User: What is the starting design, and how does it sit on its target?

Advisor: It is a 116-residue nanobody directed at a bacterial cupin. Every structure and binding outcome here comes from computation, not from experiment.

Target: MKATIKYFDKAQEYYFQEGCFITEVSNSSDDEGLSIVQARVEPGRTTAWHFLTESVERYVILEGCGEVELGKQEISRVKAGDVVIIPAGMLQRITNNGKQDLKFLAICSPRFKTESYREG

Starting nanobody: QVQLQESGGGLVQAGGSLRLSCAASGNLSRYTSLGWYRQAPGKEREFVAGIGSTSTYYADSVKGRFTISRDNAKNTVYLQMNSLKPEDTAVYYCAAHLGFGSGTYWGQGTQVTVSS

Computed backbone of the complex, before any changes:
Amino acid sequence: MKATIKYFDKAQEYYFQEGCFITEVSNSSDDEGLSIVQARVEPGRTTAWHFLTESVERYVILEGCGEVELGKQEISRVKAGDVVIIPAGMLQRITNNGKQDLKFLAICSPRFKTESYREG
Amino acid sequence: QVQLQESGGGLVQAGGSLRLSCAASGNLSRYTSLGWYRQAPGKEREFVAGIGSTSTYYADSVKGRFTISRDNAKNTVYLQMNSLKPEDTAVYYCAAHLGFGSGTYWGQGTQVTVSS
């Protein structure tokens, strides 16, 4: 792995079918150990239930507040600065119950691959 | 390589309707994201509507007026636009992703012009 900079580019943001907007920051074969995206959830929206088969996923909350559900258990409230750590195989979703965008980094180790994603 | 081809744009009076089509190469189930975006002159491209296998998502500005749908047999995504307003005037783009890290594939765009 060579030292590099991955520049954030809002223009590359796209709708992702779980109900949020994704900006990919780093996810390539040059760094198999970890991937990073920014997720943006609009007010009043809830992401679809899903899990990853092969990666631990971490939500690092950047802006706003939300309600996270893990394994279809009770709601946990989160705010900017909080980290949600989600083991491989665990169902997850997050709701933006505020009036501004909920933004968080989704950090996967090992790096996210599409075949790891399962709808719940 | 993903190929996307939009059609159905044109000139329409306010209050009218248009139906946009986006023909995609390959099976629609291959794409992790399918949707419509638009770009008005002098503005940034903005999201309009998205569709997954079981869900749809609309920008607030079009909710209740626009309907996204898909025909898997024809590998085509549709945008039914009703109650059109001059503010809907833009180039409309179909967009797709195969998977994370693949980047966004865009069609060439189709012009929609809504006259007052």

Numbering runs sequentially along each chain, not by an antibody scheme. The binder's Ser33 (CDR1) and framework Tyr37 hydrogen-bond to the backbone of target Tyr15, in a strand, while framework Phe47 rests on target Tyr15 and Phe21. In CDR2, Tyr57 lies against the same two rings and reaches target Glu42 and Arg45. From CDR3, His97 touches target Tyr14, and Phe100 meets target Phe16, Glu24 and Phe112.

User: What happens with G52T and F100V?

Advisor: The variant comes out behind in the prediction. Thr52 in CDR2 adds packing on target Tyr15 and Gln17. The smaller Val100 keeps target Phe112 and picks up Asn27, but gives up Phe16, Glu24 and a backbone hydrogen bond to Thr114. Framework contacts shift too, and neither mutation can be blamed alone.

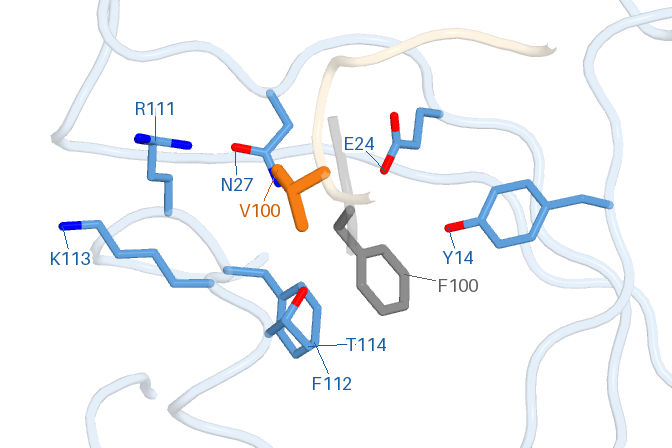
F100V near target Glu24, Asn27, Phe112 and Thr114, with the old side chain gray, the new one orange and target residues blue. In every panel, a dashed line is a polar contact in that particular model; only those that persist from model to model count as bonds in the text.

User: How about T32E with Y57I?

Advisor: Predicted affinity is far lower, and the model cannot place the nanobody with confidence. Isoleucine lacks the ring and hydroxyl with which Tyr57 covers target Tyr15, Gly19 and Phe21 and bonds to Glu42. Glu32 also puts a charge where threonine grazed target Phe16. Either could be responsible.

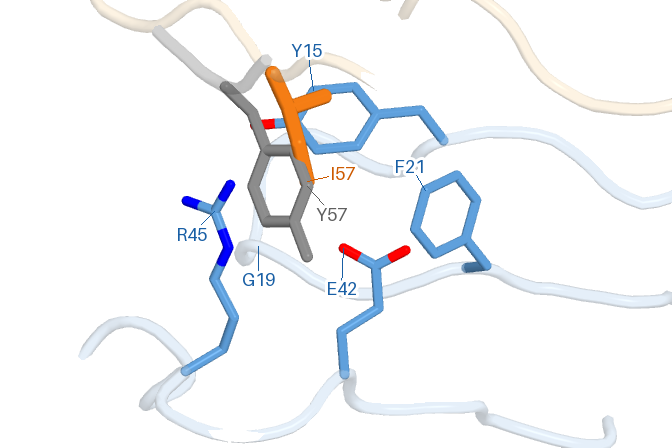
Y57I with target Tyr15, Gly19, Phe21, Glu42 and Arg45.

User: And G103P?

Advisor: Predicted binding is about the same. Neither glycine nor proline makes lasting target contact at this CDR3 position, though binder Thr32 now leans on target Phe16. The starting design remains the parent, the design that each new variant is built on and compared with.

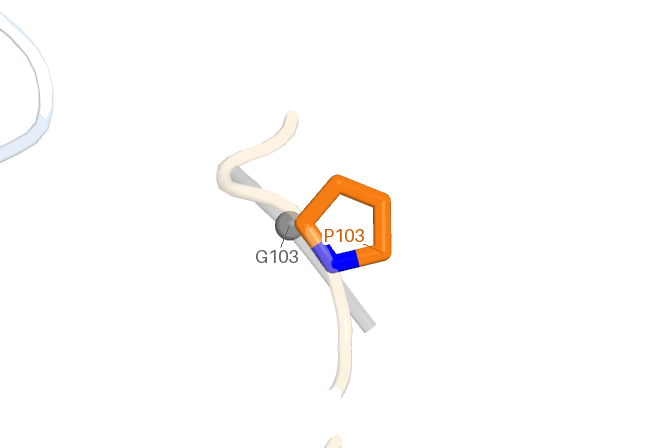
G103P, with no target residue near enough to draw.

User: What do L34W and S53Y do?

Advisor: They are predicted to diminish binding. Tyr53 in CDR2 packs on target Glu119 and bonds through its backbone to Gln17, while Trp34 in CDR1 loses leucine's faint touch on target Tyr15. Despite some new contacts, the hydrogen bonds from binder Tyr37 and Phe100 disappear. The bulky rings may shift how the loops sit.

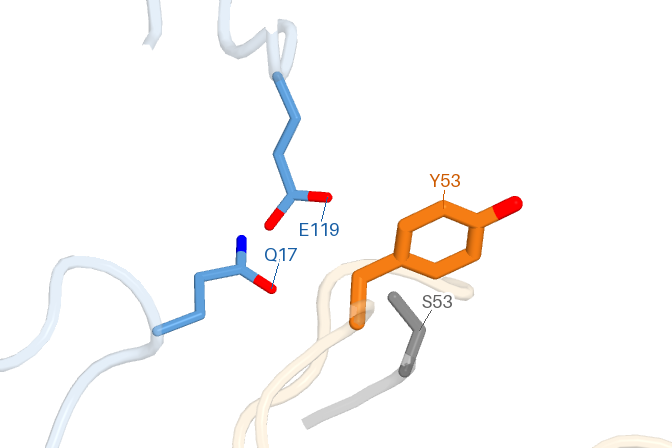
S53Y beside target Gln17 and Glu119.

User: What about T32H and H97M?

Advisor: This variant is less likely to bind, by the model. His32 sits more closely on target Phe16 and Gln17 than threonine did, and Met97 keeps histidine's packing on target Tyr14. These contacts do not explain the decline.

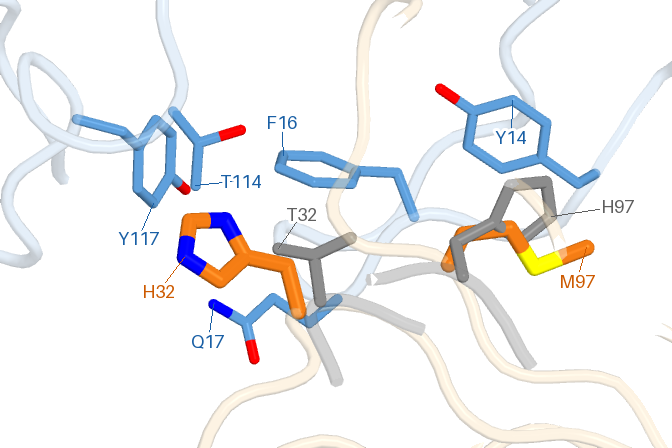
T32H and H97M among target Tyr14, Phe16, Gln17 and Thr114.

User: How do I51M and S53L fare?

Advisor: The pair is predicted to bind worse. Met51 only brushes target Tyr15, as isoleucine did. Leu53 grazes target Gln17 but no longer Glu119, and binder Phe100 slips off target Glu24. Leucine may be a poor match for such polar neighbors.

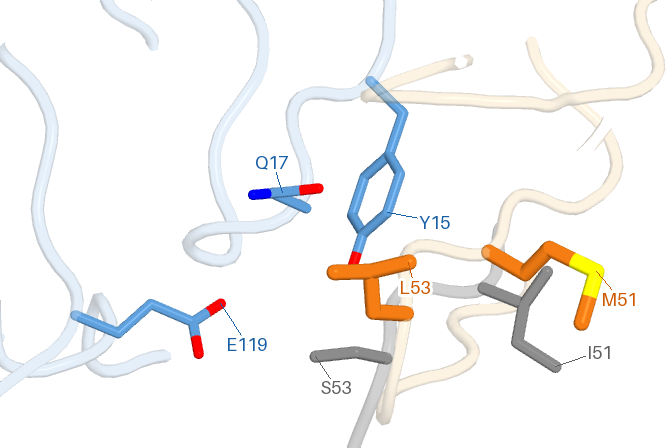
S53L and I51M near target Tyr15, Gln17 and Glu119.

User: What of T32I with H97K?

Advisor: Predicted affinity is higher, and this becomes the parent. Ile32 turns a glancing contact with target Phe16 into nonpolar packing. Lys97 still lies along target Tyr14, and its positive tip forms a salt bridge with Glu24. Both changes look well matched, though their shares cannot be separated.

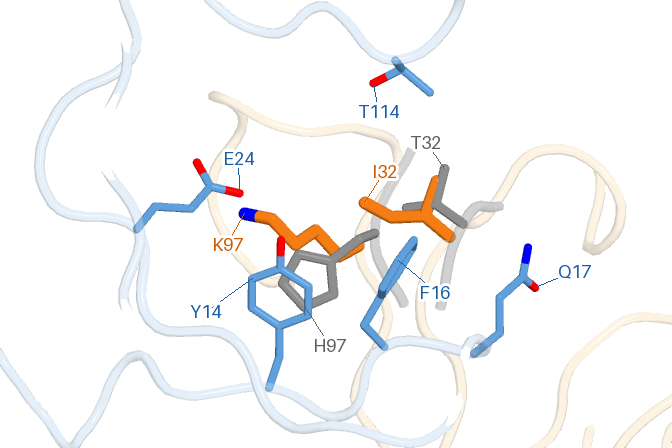
T32I and H97K with target Tyr14, Phe16 and Glu24.

User: What comes of L34I and G50L?

Advisor: The variant falls far behind in the prediction. Ile34 makes no stable target contact, while Leu50, at the start of CDR2, presses on target Tyr15, which glycine hardly touched. That may be crowding rather than useful packing, though the pair cannot establish it.

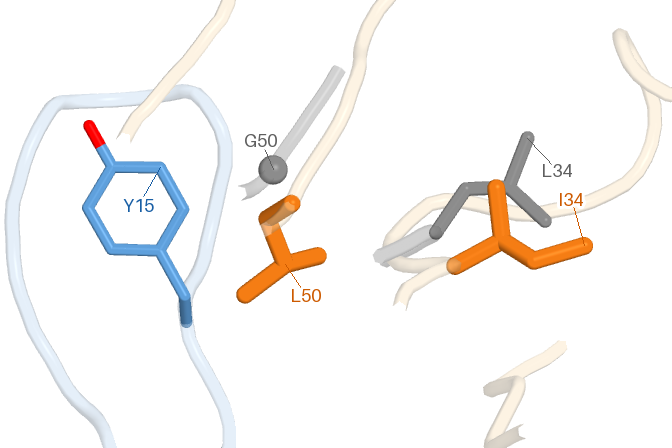
G50L and L34I beside target Tyr15.

User: And F100R?

Advisor: Predicted affinity is essentially unchanged, so the parent stays. Arg100 keeps the packing on target Glu24 and Phe112 and the backbone bond to Thr114. It trades target Phe16 for Val37 and a hydrogen bond to Tyr14. An aromatic ring seems dispensable here.

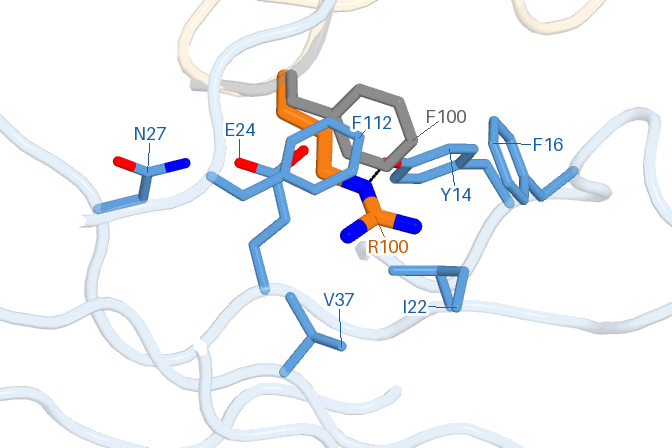
F100R among target Tyr14, Phe16, Glu24, Val37 and Phe112.

User: What does Y58L do?

Advisor: It is predicted to boost binding and is carried forward. This CDR2 position bonds to target Arg45 through its backbone, which leucine does just as tyrosine did. Binder Ile32 gains a backbone-to-backbone hydrogen bond with target Gln17, so any benefit is probably indirect.

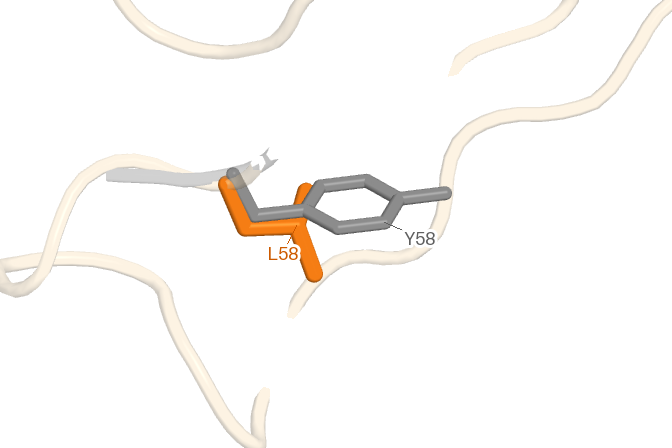
Y58L, with no target residue close enough to be shown.

User: How about G99N with F100V?

Advisor: This variant comes out ahead in the prediction and becomes the parent. Asn99 hydrogen-bonds to target Thr114, which glycine only skimmed. Val100 keeps target Phe112 but loses Glu24 and its own bond to Thr114, so asparagine may be compensating, something the earlier F100V variant lacked. Elsewhere, binder Ile32 leaves target Phe16 and Gln17 for Thr114, and binder Thr54 and Ser55 bond to target Glu119 and Gln17, respectively.

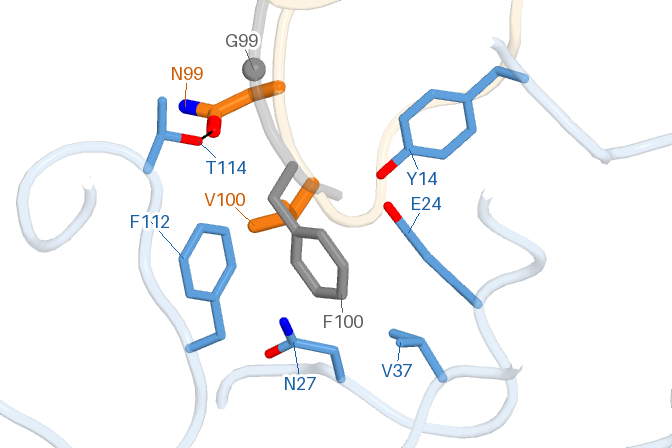
F100V and G99N near target Glu24, Phe112 and Thr114.

User: What happens with S55H and Y57L?

Advisor: They are predicted to bind far worse. His55 leaves the backbone of target Gln17 for that of Thr46. Leu57 keeps target Tyr15, Phe21 and Arg45, but misses Gly19 and cannot hydrogen-bond to Glu42. The salt bridge from binder Asp60 to target Arg45 also goes.

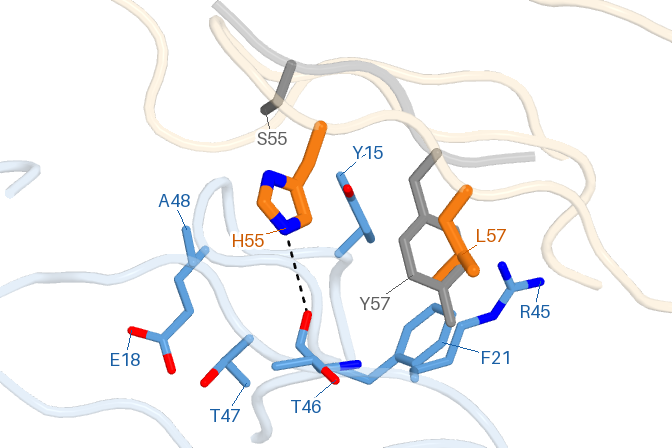
Y57L and S55H with target Tyr15, Phe21, Arg45 and Thr46.

User: And G50D?

Advisor: Predicted affinity drops sharply. Asp50 pushes a charged side chain against target Tyr15. Binder Thr54 and Ser55 lose their hydrogen bonds, and Tyr57 comes off target Gly19. Together with the G50L variant, this suggests there is little room for a side chain here, whether charged or nonpolar.

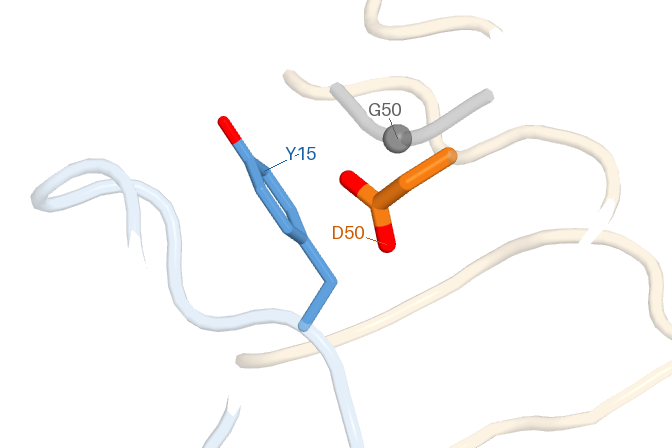
G50D next to target Tyr15.

User: What about Y57H?

Advisor: It is much less likely to bind, by the model. Histidine still packs on target Tyr15, Phe21 and Arg45 and bonds to Glu42, but loses Gly19, and binder Leu58 loses its backbone bond to target Arg45. A ring and a hydrogen bond appear insufficient without tyrosine's size and reach.

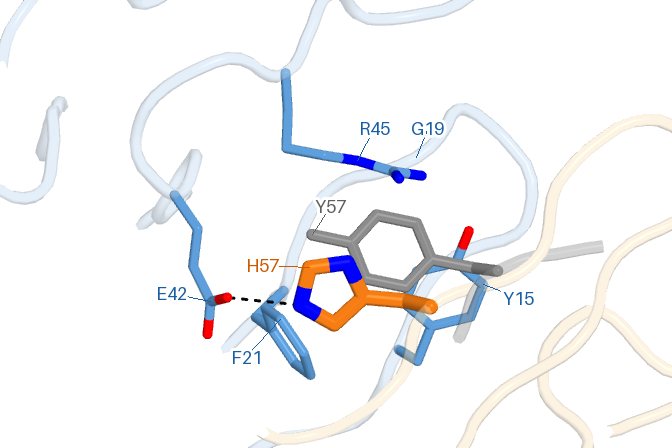
Y57H among target Tyr15, Gly19, Phe21, Glu42 and Arg45.

User: How do I51T and Y57M compare?

Advisor: They come out far behind in the prediction. Thr51 is as marginal to target Tyr15 as isoleucine was. Flexible Met57 keeps some packing but loses target Gly19 and Glu42, while binder Leu58 and Asp60 both let go of target Arg45. Position 57 is the likelier cause, given Y57H.

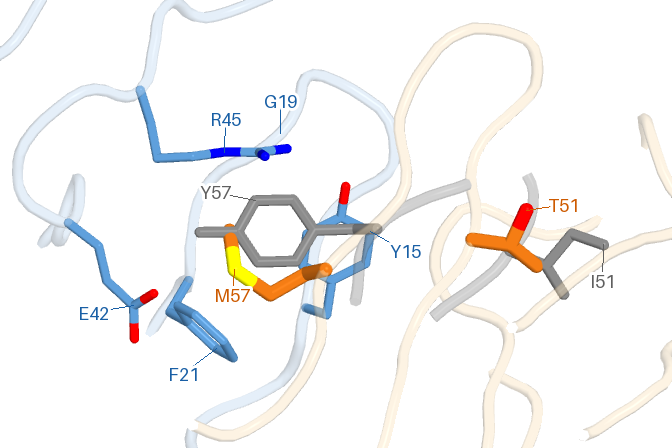
Y57M and I51T near target Tyr15, Phe21, Glu42 and Arg45.

User: What does S33I do?

Advisor: It is predicted to diminish binding greatly. Ile33 still touches target Tyr14, but has no hydroxyl to bond with the backbone of Tyr15, and binder Ile32 loses its packing on target Tyr14. A small polar group seems to suit this strand edge.

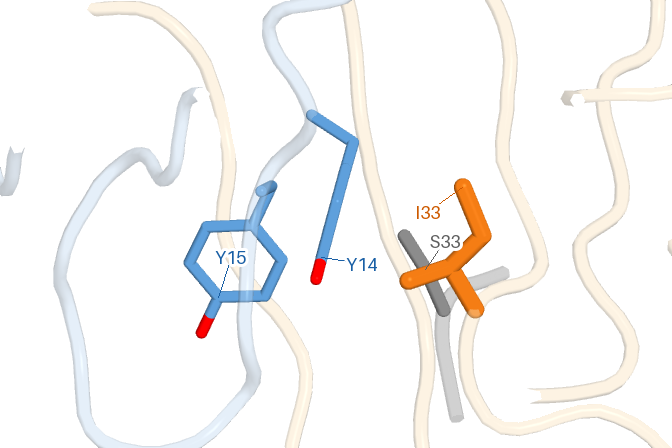
S33I beside target Tyr14 and Tyr15.

User: And Y57H together with L58P?

Advisor: Predicted affinity is lower. His57 hydrogen-bonds to both target Glu42 and Arg45 but again misses Gly19, and Pro58 loses leucine's backbone bond to target Arg45. The decline is milder than with Y57H alone, perhaps because of histidine's additional bond.

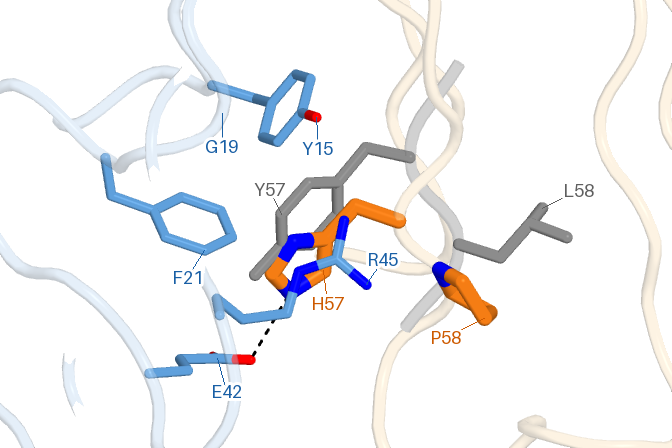
Y57H and L58P with target Tyr15, Phe21, Glu42 and Arg45.

User: What about S33V and Y57R?

Advisor: The variant is predicted to bind much worse. Val33, like isoleucine, loses serine's bond to the backbone of target Tyr15. Arg57 forms a salt bridge with target Glu42, but leaves Gly19 and brings its positive charge close to target Arg45. Both mutations plausibly contribute.

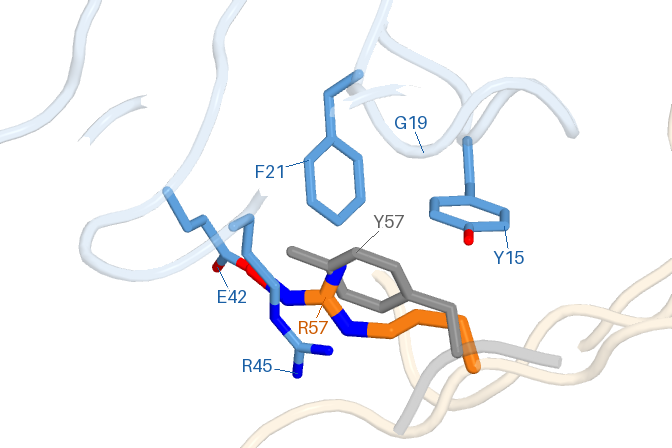
Y57R near target Tyr15, Phe21, Glu42 and Arg45.

User: How do S53R and T104L fare?

Advisor: This variant is more likely to bind, by the model, and is kept. Arg53 forms a salt bridge with target Glu119, which serine scarcely reached, supplying the charge that tyrosine and leucine lacked. In CDR3, Leu104 packs on target Gln12, in a helix, and bonds to it through the backbone, where threonine had no lasting contact. Binder Ser55 also gains a hydrogen bond to target Tyr15. The credit cannot be divided between the two mutations.

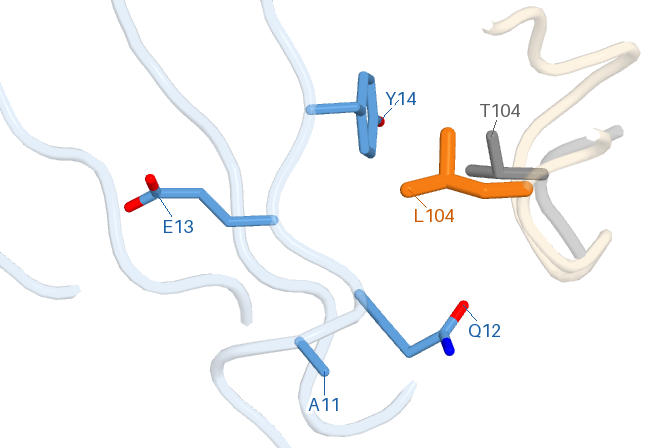
T104L beside target Ala11, Gln12, Glu13 and Tyr14.

User: Which design is best overall?

Advisor: That last variant, carrying T32I, S53R, Y58L, H97K, G99N, F100V and T104L. It is predicted to bind far better than the starting design, with a confidently modelled interface.

Final nanobody: QVQLQESGGGLVQAGGSLRLSCAASGNLSRYISLGWYRQAPGKEREFVAGIGRTSTYLADSVKGRFTISRDNAKNTVYLQMNSLKPEDTAVYYCAAKLNVGSGLYWGQGTQVTVSS

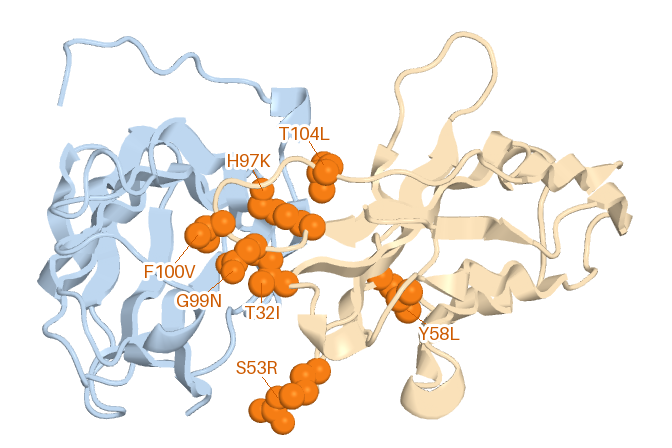
The final complex, with the target pale blue, the binder pale orange and side chains that differ from the start as orange spheres.

User: So what does this target want from a binder?

Advisor: The predictions favor a core built around target Tyr15. Binder Tyr57 spans it and Phe21 while bonding to Glu42, the small hydroxyl of binder Ser33 meets its backbone, and binder Gly50 appears to leave room for it. Binder Phe47 and Asp60 support that region, though neither is varied.

Around the core, the favored designs place positive side chains at binder 97 and 53, facing target Glu24 and Glu119. They put nonpolar ones at 32 and 104, a hydrogen-bonding one at 99 for target Thr114, and leucine at 58. Most of these arrive in pairs, so their individual value is less certain. Position 100 accepts phenylalanine, arginine or, alongside Asn99, valine against target Phe112.

The predictions argue against replacing Tyr57, adding a side chain at 50 or making 33 nonpolar, even when the replacement still touches the target.